# Reading a nanobody interface on a bacterial prolyl isomerase

An arginine projects from a β-strand of the target, a bacterial peptidyl-prolyl cis-trans isomerase, placing a positive charge among hydrophobic side chains and polar loops. The binder facing it is a nanobody of 119 residues.

Target sequence: MKKIIPLLASLLLTLGTTTPHAETAIINTSEGIITCKLFTKDAPNTVANFVGLATGTKEFKDPKTSEIVKRPFYNGLIFHRVISGFMIQGGDPLGTGTGGPGYQFANENTNASFSKPGVLAMANAGPNTNGSQFFITVAPTPNLQGDYNVFGQVISGQEVADKISNVATDPLDKPITPVIIKSITIQK

Starting nanobody: QVQLQESGGGLVQAGGSLRLSCAASGISLSSLDMGWYRQAPGKEREFVAAINFIGSTKYADSVKGRFTISRDNAKNTVYLQMNSLKPEDTAVYYCAAIRLASTSGFSYWGQGTQVTVSS

Co-folded model of the target and the binder:
């Protein structure tokens, strides 16, 4: 009697380590390039919103037609409010400071520090009113701590943000010569 | 609740001086950009002066060299020093503020203080 030895195939399940993707935003402006690391781990929904609007993969309400559309949201928008020694703010499809994508969403990362320049955060009208408008700091701004949803940090091109903050502006801090967001591209 | 309260208006002869004050409550001035606007009867509200939270200033051409905006964060107060006043400076003067990094589009406004410059 020959014993049939069953070949036991050991299924080795390798647990792949999934690391949060560190996405990078390349903000191509009329004044140069600002590159930001995005905080996908700390602000996943905020980053997904920003990336979706930037790449044209997220629906938004067109403020001019009221139609739901998909297109690169930030392309051709401006930095409508820039303040020397503080920040540059953009991402309003109206260019006035009052516009957005037709929706709002909750804060995620309000504990991040404003003690260094180059913070990328959502502008707002109070808690949980994040839309499309964002700002980049050009100085330490500890007075903002706790009030803003932080989703990234400048890793190169801070001098471009600094330059934008110093352009000539009207009394409401709007650049006299528009500073244009030509495109925002996302890299892995 | 954020409130802005102007004071220091009144009647003054041409060539005279006044100092307006704007006291903020419910928020620190370190979190605001501040300005002064004015409105004469039957006219649109017009920009006069602004000071941002770090102290940089802007002025309407009609007031440059005569008016000075300043801030005192310890007193939570913004000032408008008005020198060499002219009859055309007669208006209600409003203090205004904008929250830093705001999407609301609305500023906080004071109730206004009357300035009357007689010839």
């Amino acid at each position: 009697m020959k014993k049939i030895i069953p070949l036991l195939a050991s299924l080795l399940l390798t647990l792949g380590t999934t690391t949060p993707h560190a996405e990078t935003a390349i903000i191509n402006t009329s004044e140069g390039i600002i590159t930001c690391k995005l905080f996908t781990k700390d602000a996943p929904n905020t980053v997904a919103n920003f990336v979706g609007l930037a790449t044209g993969t997220k629906e938004f309400k067109d403020p001019k037609t009221s139609e739901i559309v998909k297109r690169p949201f930030y392309n051709g928008l401006i930095f409508h409010r820039v303040i020397s020694g503080f920040m540059i703010q953009g991402g309003d499809p109206l260019g006035t400071g009052t516009g957005g994508p037709g929706y709002q969403f909750a804060n995620e990362n309000t504990n991040a520090s404003f003690s260094k320049p180059g913070v990328l955060a959502m502008a707002n009208a109070g808690p949980n009113t994040n839309g499309s408008q964002f700002f980049i700091t050009v100085a330490p701004t500890p007075n903002l701590q706790g009030d803003y949803n932080v989703f990234g940090q400048v890793i190169s091109g801070q001098e471009v943000a600094d330059k934008i903050s110093n352009v000539a502006t009207d009394p409401l801090d709007k650049p006299i010569t528009p500073v244009i967001i030509k495109s925002i591209t996302i890299q892995k | 609740q954020v409130q802005l309260q102007e004071s220091g208006g009144g009647l003054v002869q041409a060539g005279g001086s006044l100092r307006l004050s704007c006291a903020a409550s419910g928020i620190s001035l370190s979190s605001l950009d501040m300005g002064w606007y004015r409105q004469a009867p039957g006219k649109e509200r017009e920009f006069v002066a602004a000071i941002n939270f770090i102290g940089s200033t802007k002025y309407a051409d009609s007031v440059k060299g005569r008016f000075t905006i300043s801030r005192d964060n310890a007193k939570n107060t913004v000032y408008l020093q008005m020198n060499s006043l002219k009859p055309e400076d007669t208006a209600v003067y409003y203090c205004a503020a904008i929250r830093l990094a705001s999407t609301s589009g609305f500023s906080y406004w004071g109730q206004g203080t009357q300035v009357t410059v007689s010839s």

That arginine is the target's R81. Numbering runs sequentially along each chain, without an antibody numbering scheme. Each round makes substitutions in the template, the best design so far. All structures and changes in binding described here are computed predictions, not measurements.

## CDR2 and CDR3 at the target's strands

Round 1 combines N52D and R99K. The binder's N52, in CDR2, rests against target I83, while R99, in CDR3, hydrogen-bonds through its backbone to target R81. Modified in this way, the binder falls in predicted affinity. The variant cannot be placed reliably on the target, so contacts cannot assign blame, and neither substitution is kept.

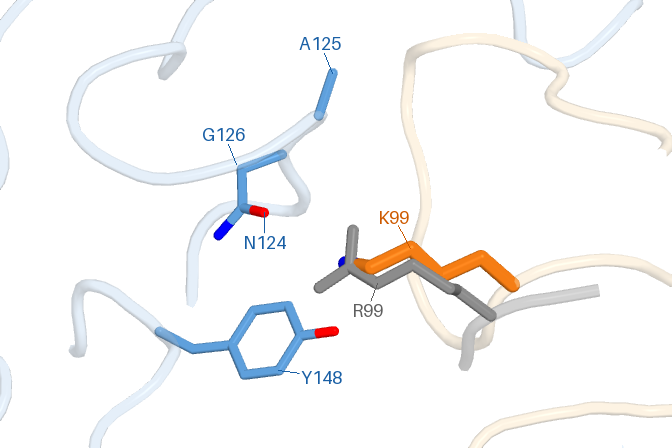
R99K is shown with the old side chain in gray, the new one in orange, and target N124, A125, G126 and Y148 in blue. These views use one predicted model apiece and draw its polar contacts as dashes; a bond that most other predictions lack is treated as absent in the text.

Round 2 makes R99A alone, shortening the residue whose backbone bonds to target R81. With R99A, predicted binding weakens, and the template stays. The pose is again uncertain. Since alanine retains the backbone groups, the arginine side chain probably contributes something of its own.

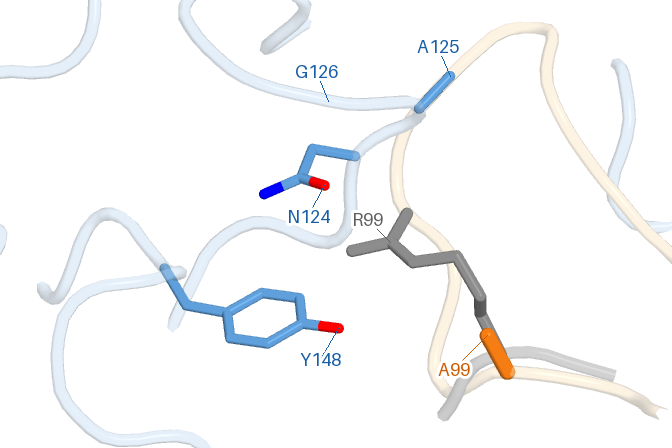
R99A is overlaid on the template's pose beside target N124, A125, G126 and Y148.

## CDR1 beside target N143

Round 3 introduces S30N, where the binder's serine makes a backbone hydrogen bond to target N143. The modeled complex suggests that S30N tightens binding, and it enters the template. N30 keeps the same bond, while binder R99 gains one to the backbone of target N124. The benefit may be indirect, as the local contact does not explain it.

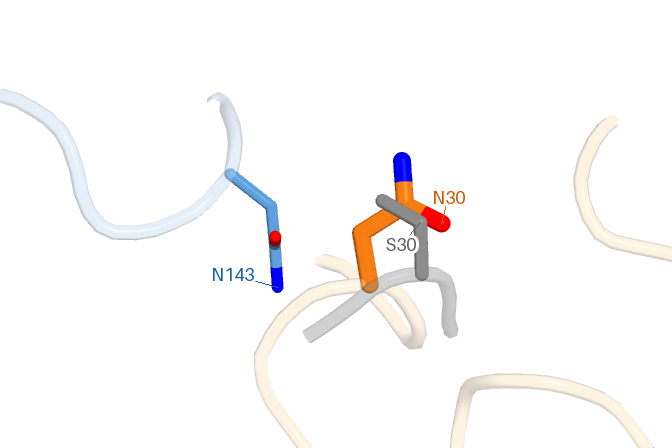
S30N is shown beside target N143.

Round 4 makes S31R at a serine with no steady target contact. In predicted binding, this makes the binder superior to the template, and R31 is carried forward. The arginine forms a salt bridge with target D147, which probably outweighs the loss of the bond between binder R99 and target N124.

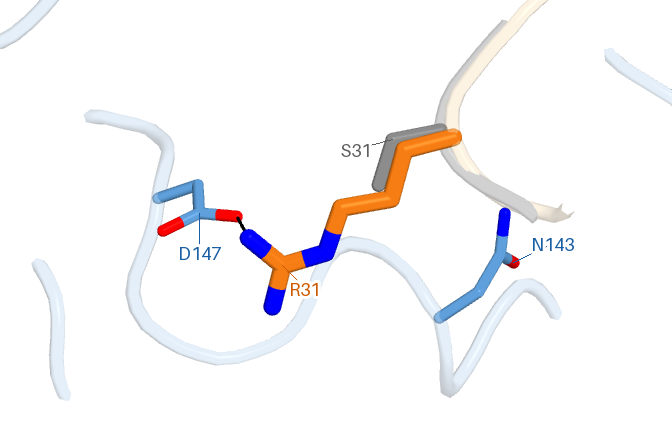
S31R is shown with target N143 and D147.

## Around target R81 and the hydrophobic pocket

Round 5 pairs D33E with T103P. Binder D33 forms a salt bridge with target R81 but lies near the like-charged D173. Binder T103 sits against target A123, N124 and Q133 and hydrogen-bonds to the backbones of N124 and A125. Through these substitutions, predicted affinity falls steeply, and both are dropped. E33 only grazes target R81, I83 and F86. P103 loses threonine's hydrogen bonds and makes a backbone bond to target T98 instead. Either change could be responsible.

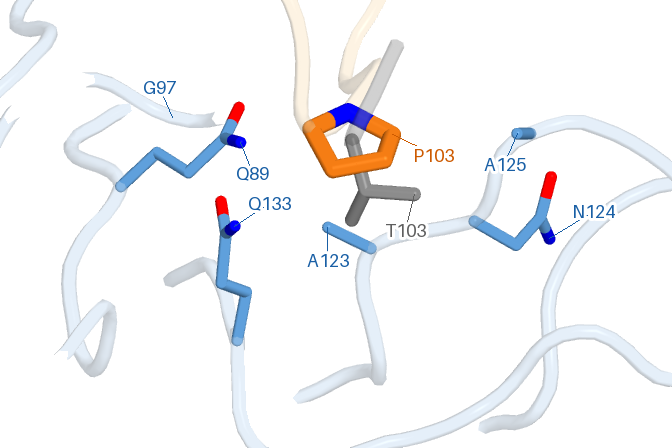
T103P is shown among target Q89, G97, A123, N124, A125 and Q133.

Round 6 tries L100P. The binder's leucine nestles against target F86 and L144, and its backbone bonds to Y148. With L100P, modeled binding weakens, so leucine stays. Proline keeps all those partners, but its compact ring may fill the space less well or strain CDR3.

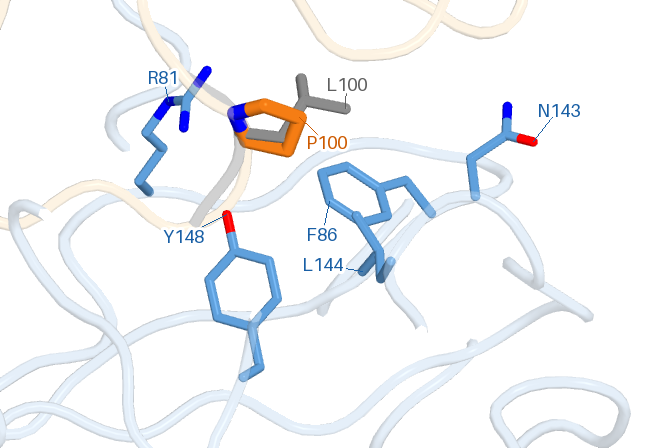
L100P is shown with target R81, F86, L144 and Y148.

## CDR2 at the target's P171 loop

Round 7 reverses a charge with K58E. The binder's lysine forms a salt bridge with target D173, hydrogen-bonds to T169 and the D170 backbone, and lies along D170 and P171. The model suggests that K58E greatly loosens binding, and it is discarded. E58 has no lasting target contact, probably because this acidic loop repels it.

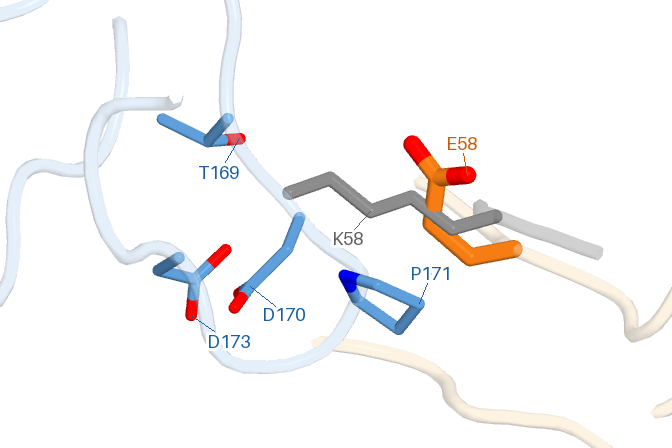
K58E is shown facing target T169, D170, P171 and D173.

## Along CDR3

Round 8 makes L100S, replacing the leucine that touches target F86, L144 and Y148. This presumably makes the binder inferior to the template in predicted binding, and leucine remains. S100 keeps F86 and the backbone bond to Y148 but loses L144. The smaller hydrophobic surface likely costs more than binder F53 gains by newly touching target N143.

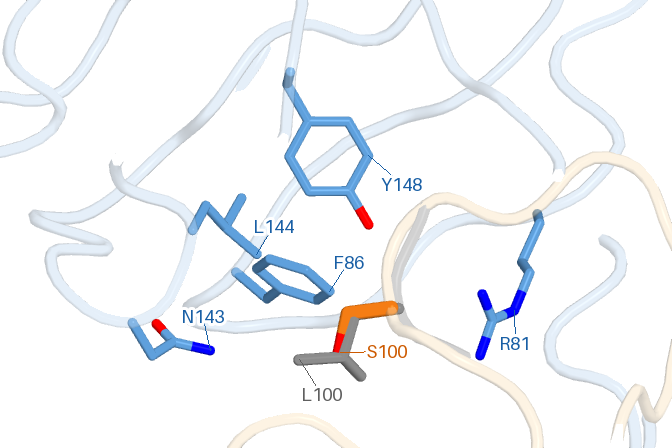
L100S is shown with target R81, F86, L144 and Y148.

Round 9 adds a methyl group through G105A, where the binder's glycine just brushes target G97 and T98. Computed affinity falls, so glycine is retained. A105 brushes only T98, and binder F53 again meets target N143. These contacts explain little; the loop may need glycine's conformational freedom.

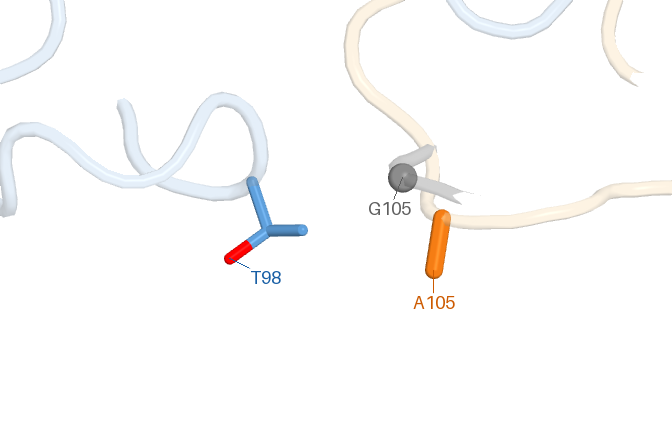
G105A is shown beside target T98.

Round 10 combines I98W and S102Y. Binder I98 leans on target R81, and the backbone of S102 bonds to target Q89. With this pair, predicted binding weakens sharply, and the template stands. No dependable pose emerges. Two bulky rings could crowd the site, though their effects cannot be separated.

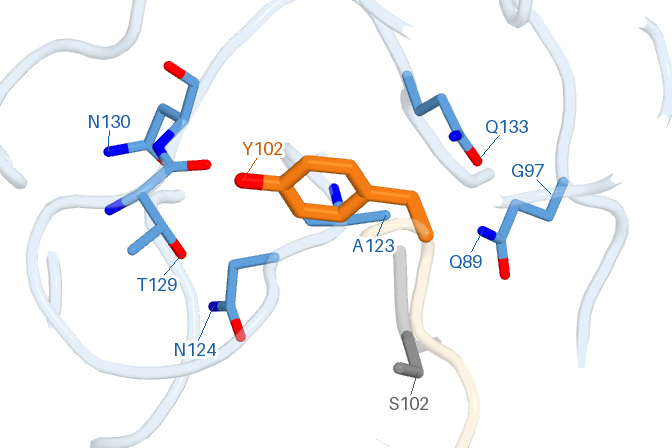
S102Y is overlaid on the template's pose near target Q89, A123, N124 and Q133.

## Between target R81 and D173

Round 11 brings together K58R and I98R. Binder K58 engages target T169, D170, P171 and D173, while I98 lies against target R81. The modeled complex suggests tighter binding, and both arginines join the template. R58 keeps the lysine's partners except D170. R98 still rests on R81, despite their like charges, and adds its own salt bridge to D173.

Elsewhere, binder F47 replaces F106 against target L172, binder F53 meets target N143, and the backbone of binder L100 bonds to target R81. Extra positive charge near D173 plausibly helps, but neither substitution can be credited alone.

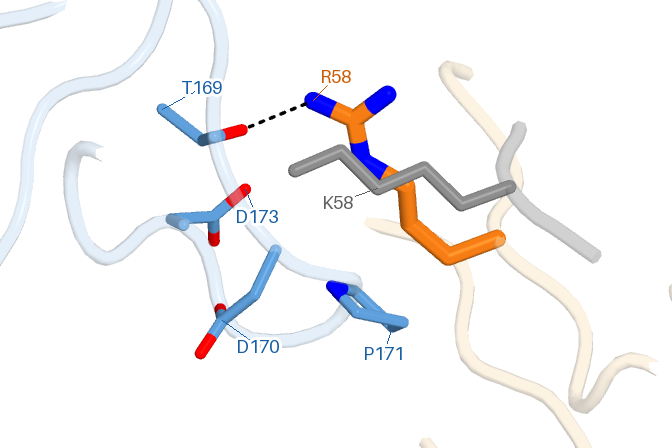
K58R is shown facing target T169, D170, P171 and D173.

## CDR3 against the target's N124 loop

Round 12 makes T103P by itself, at the threonine that touches target A123 and Q133 and bonds to the N124 and A125 backbones. For binding, the variant is expected to be far inferior to the template and is set aside. P103 stays against this surface and makes backbone bonds to target T98 and Q133, while binder S104 bonds to target G97. However, proline has neither an amide hydrogen nor a hydroxyl, and the bonds to N124 and A125 disappear. That loss probably explains the result and could also account for round 5.

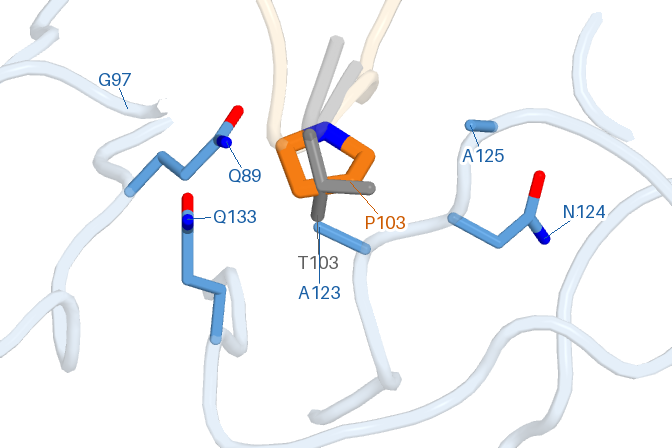
T103P is shown with target Q89, G97, A123, N124, A125 and Q133.

Round 13 pairs A101K with S104N. Binder A101 fits against target A123, F135 and Y148, with backbone bonds to N124 and Y148. Binder S104 only skims target G97, T98 and A125. These substitutions send predicted affinity far down, and neither is kept. The pose is unresolved. A long, charged lysine in alanine's snug position is the likelier cause, although S104N is not cleared.

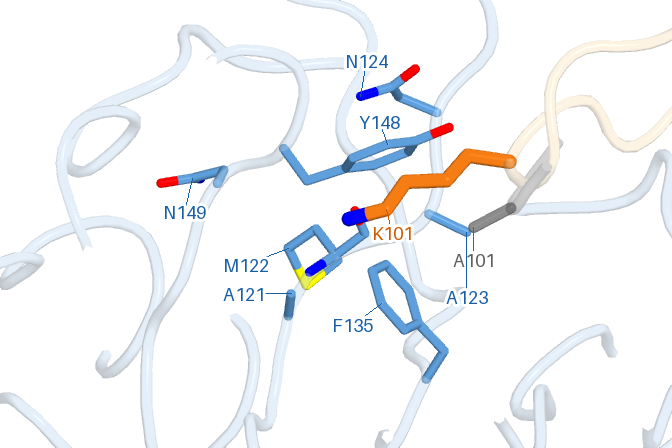
A101K is overlaid on the template's pose among target A123, N124, F135 and Y148.

## CDR1 and CDR2 near target R81 and G85

Round 14 combines D33T and I54D. Binder D33 pairs with target R81 close to the acidic D173, and binder I54 contacts target G85. With these substitutions, predicted binding improves, and both enter the template. T33 only grazes R81, and D54 only grazes target S84. Binder R99 settles against target A125, while R98 loses its bridge to D173. Removing a negative charge near D173 may help, but the contacts do not clearly explain the gain or say which change supplies it.

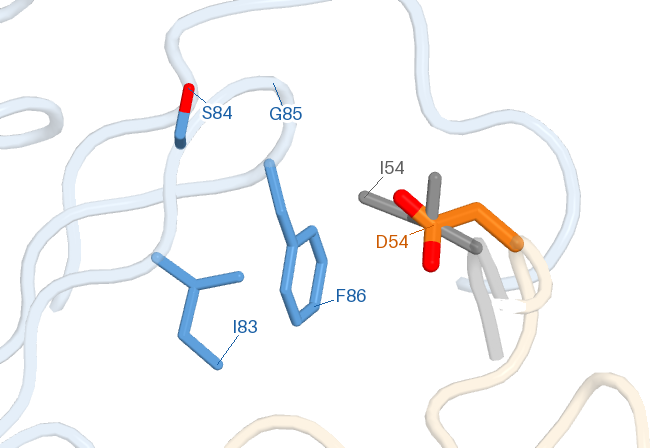
I54D is shown beside target I83, S84, G85 and F86.

## CDR3 near target Q89 and F86

Round 15 makes S102T at the serine whose backbone bonds to target Q89. The model suggests much looser binding, so serine stays. T102 keeps that bond and adds one to the backbone of target N124. Binder R98 and R99 gain salt bridges to target D173 and D147, respectively, while R99 leaves target A125. These contacts do not account for so large a drop; a branched side chain may fit poorly here.

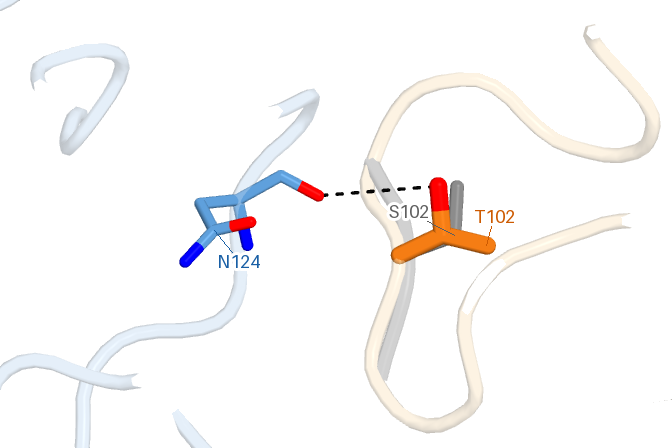
S102T is shown beside target N124.

Round 16 tries L100D, where leucine presses on target F86 and L144 and makes backbone bonds to R81 and Y148. In predicted binding, this leaves the binder far inferior to the template, and it is not kept. D100 still touches F86 and L144 but loses the Y148 bond. Binder R99 and A101 also lose their packing against target A125 and A123, respectively. Burying a carboxylate among hydrophobic residues is the probable cost.

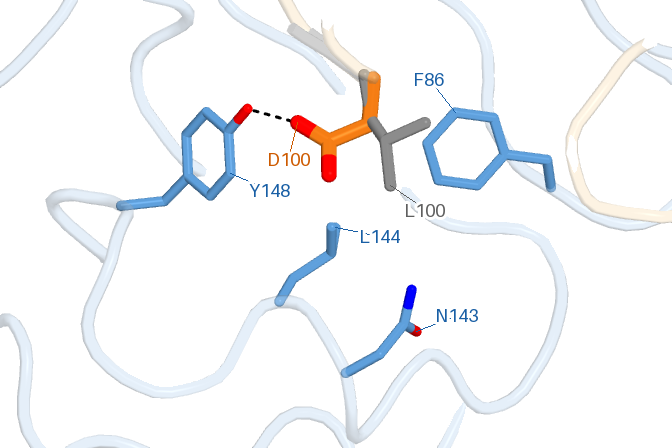
L100D is shown with target F86, N143, L144 and Y148.

## The whole interface

The best design carries S30N, S31R, D33T, I54D, K58R and I98R, and is predicted to bind far better than the starting nanobody.

Final sequence: QVQLQESGGGLVQAGGSLRLSCAASGISLNRLTMGWYRQAPGKEREFVAAINFDGSTRYADSVKGRFTISRDNAKNTVYLQMNSLKPEDTAVYYCAARRLASTSGFSYWGQGTQVTVSS

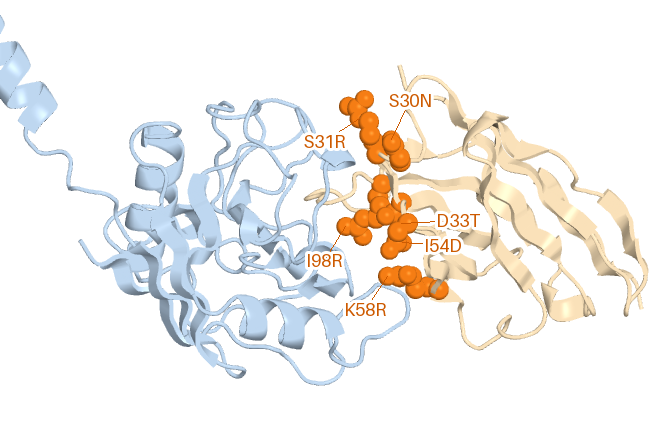
The final complex shows the target in pale blue and the binder in pale orange, with side chains that differ from the start as orange spheres.

The predictions favor a closely fitted CDR3 at the center of the binder's interface. That means leucine at 100 against target F86 and L144, an unbranched serine at 102, and threonine at 103 to bond with the target's N124 loop. They also favor keeping R99, G105 and probably the small A101.

Around this core, they favor asparagine at binder position 30, arginine at 31 facing target D147, and a positive side chain at 58 facing target D173. K58R with I98R, and D33T with I54D, are supported only as pairs. The predictions argue against acidic residues at 58 or 100, proline at 100 or 103, serine at 100, and added bulk at 102 or 105, even when a variant appears to gain contacts.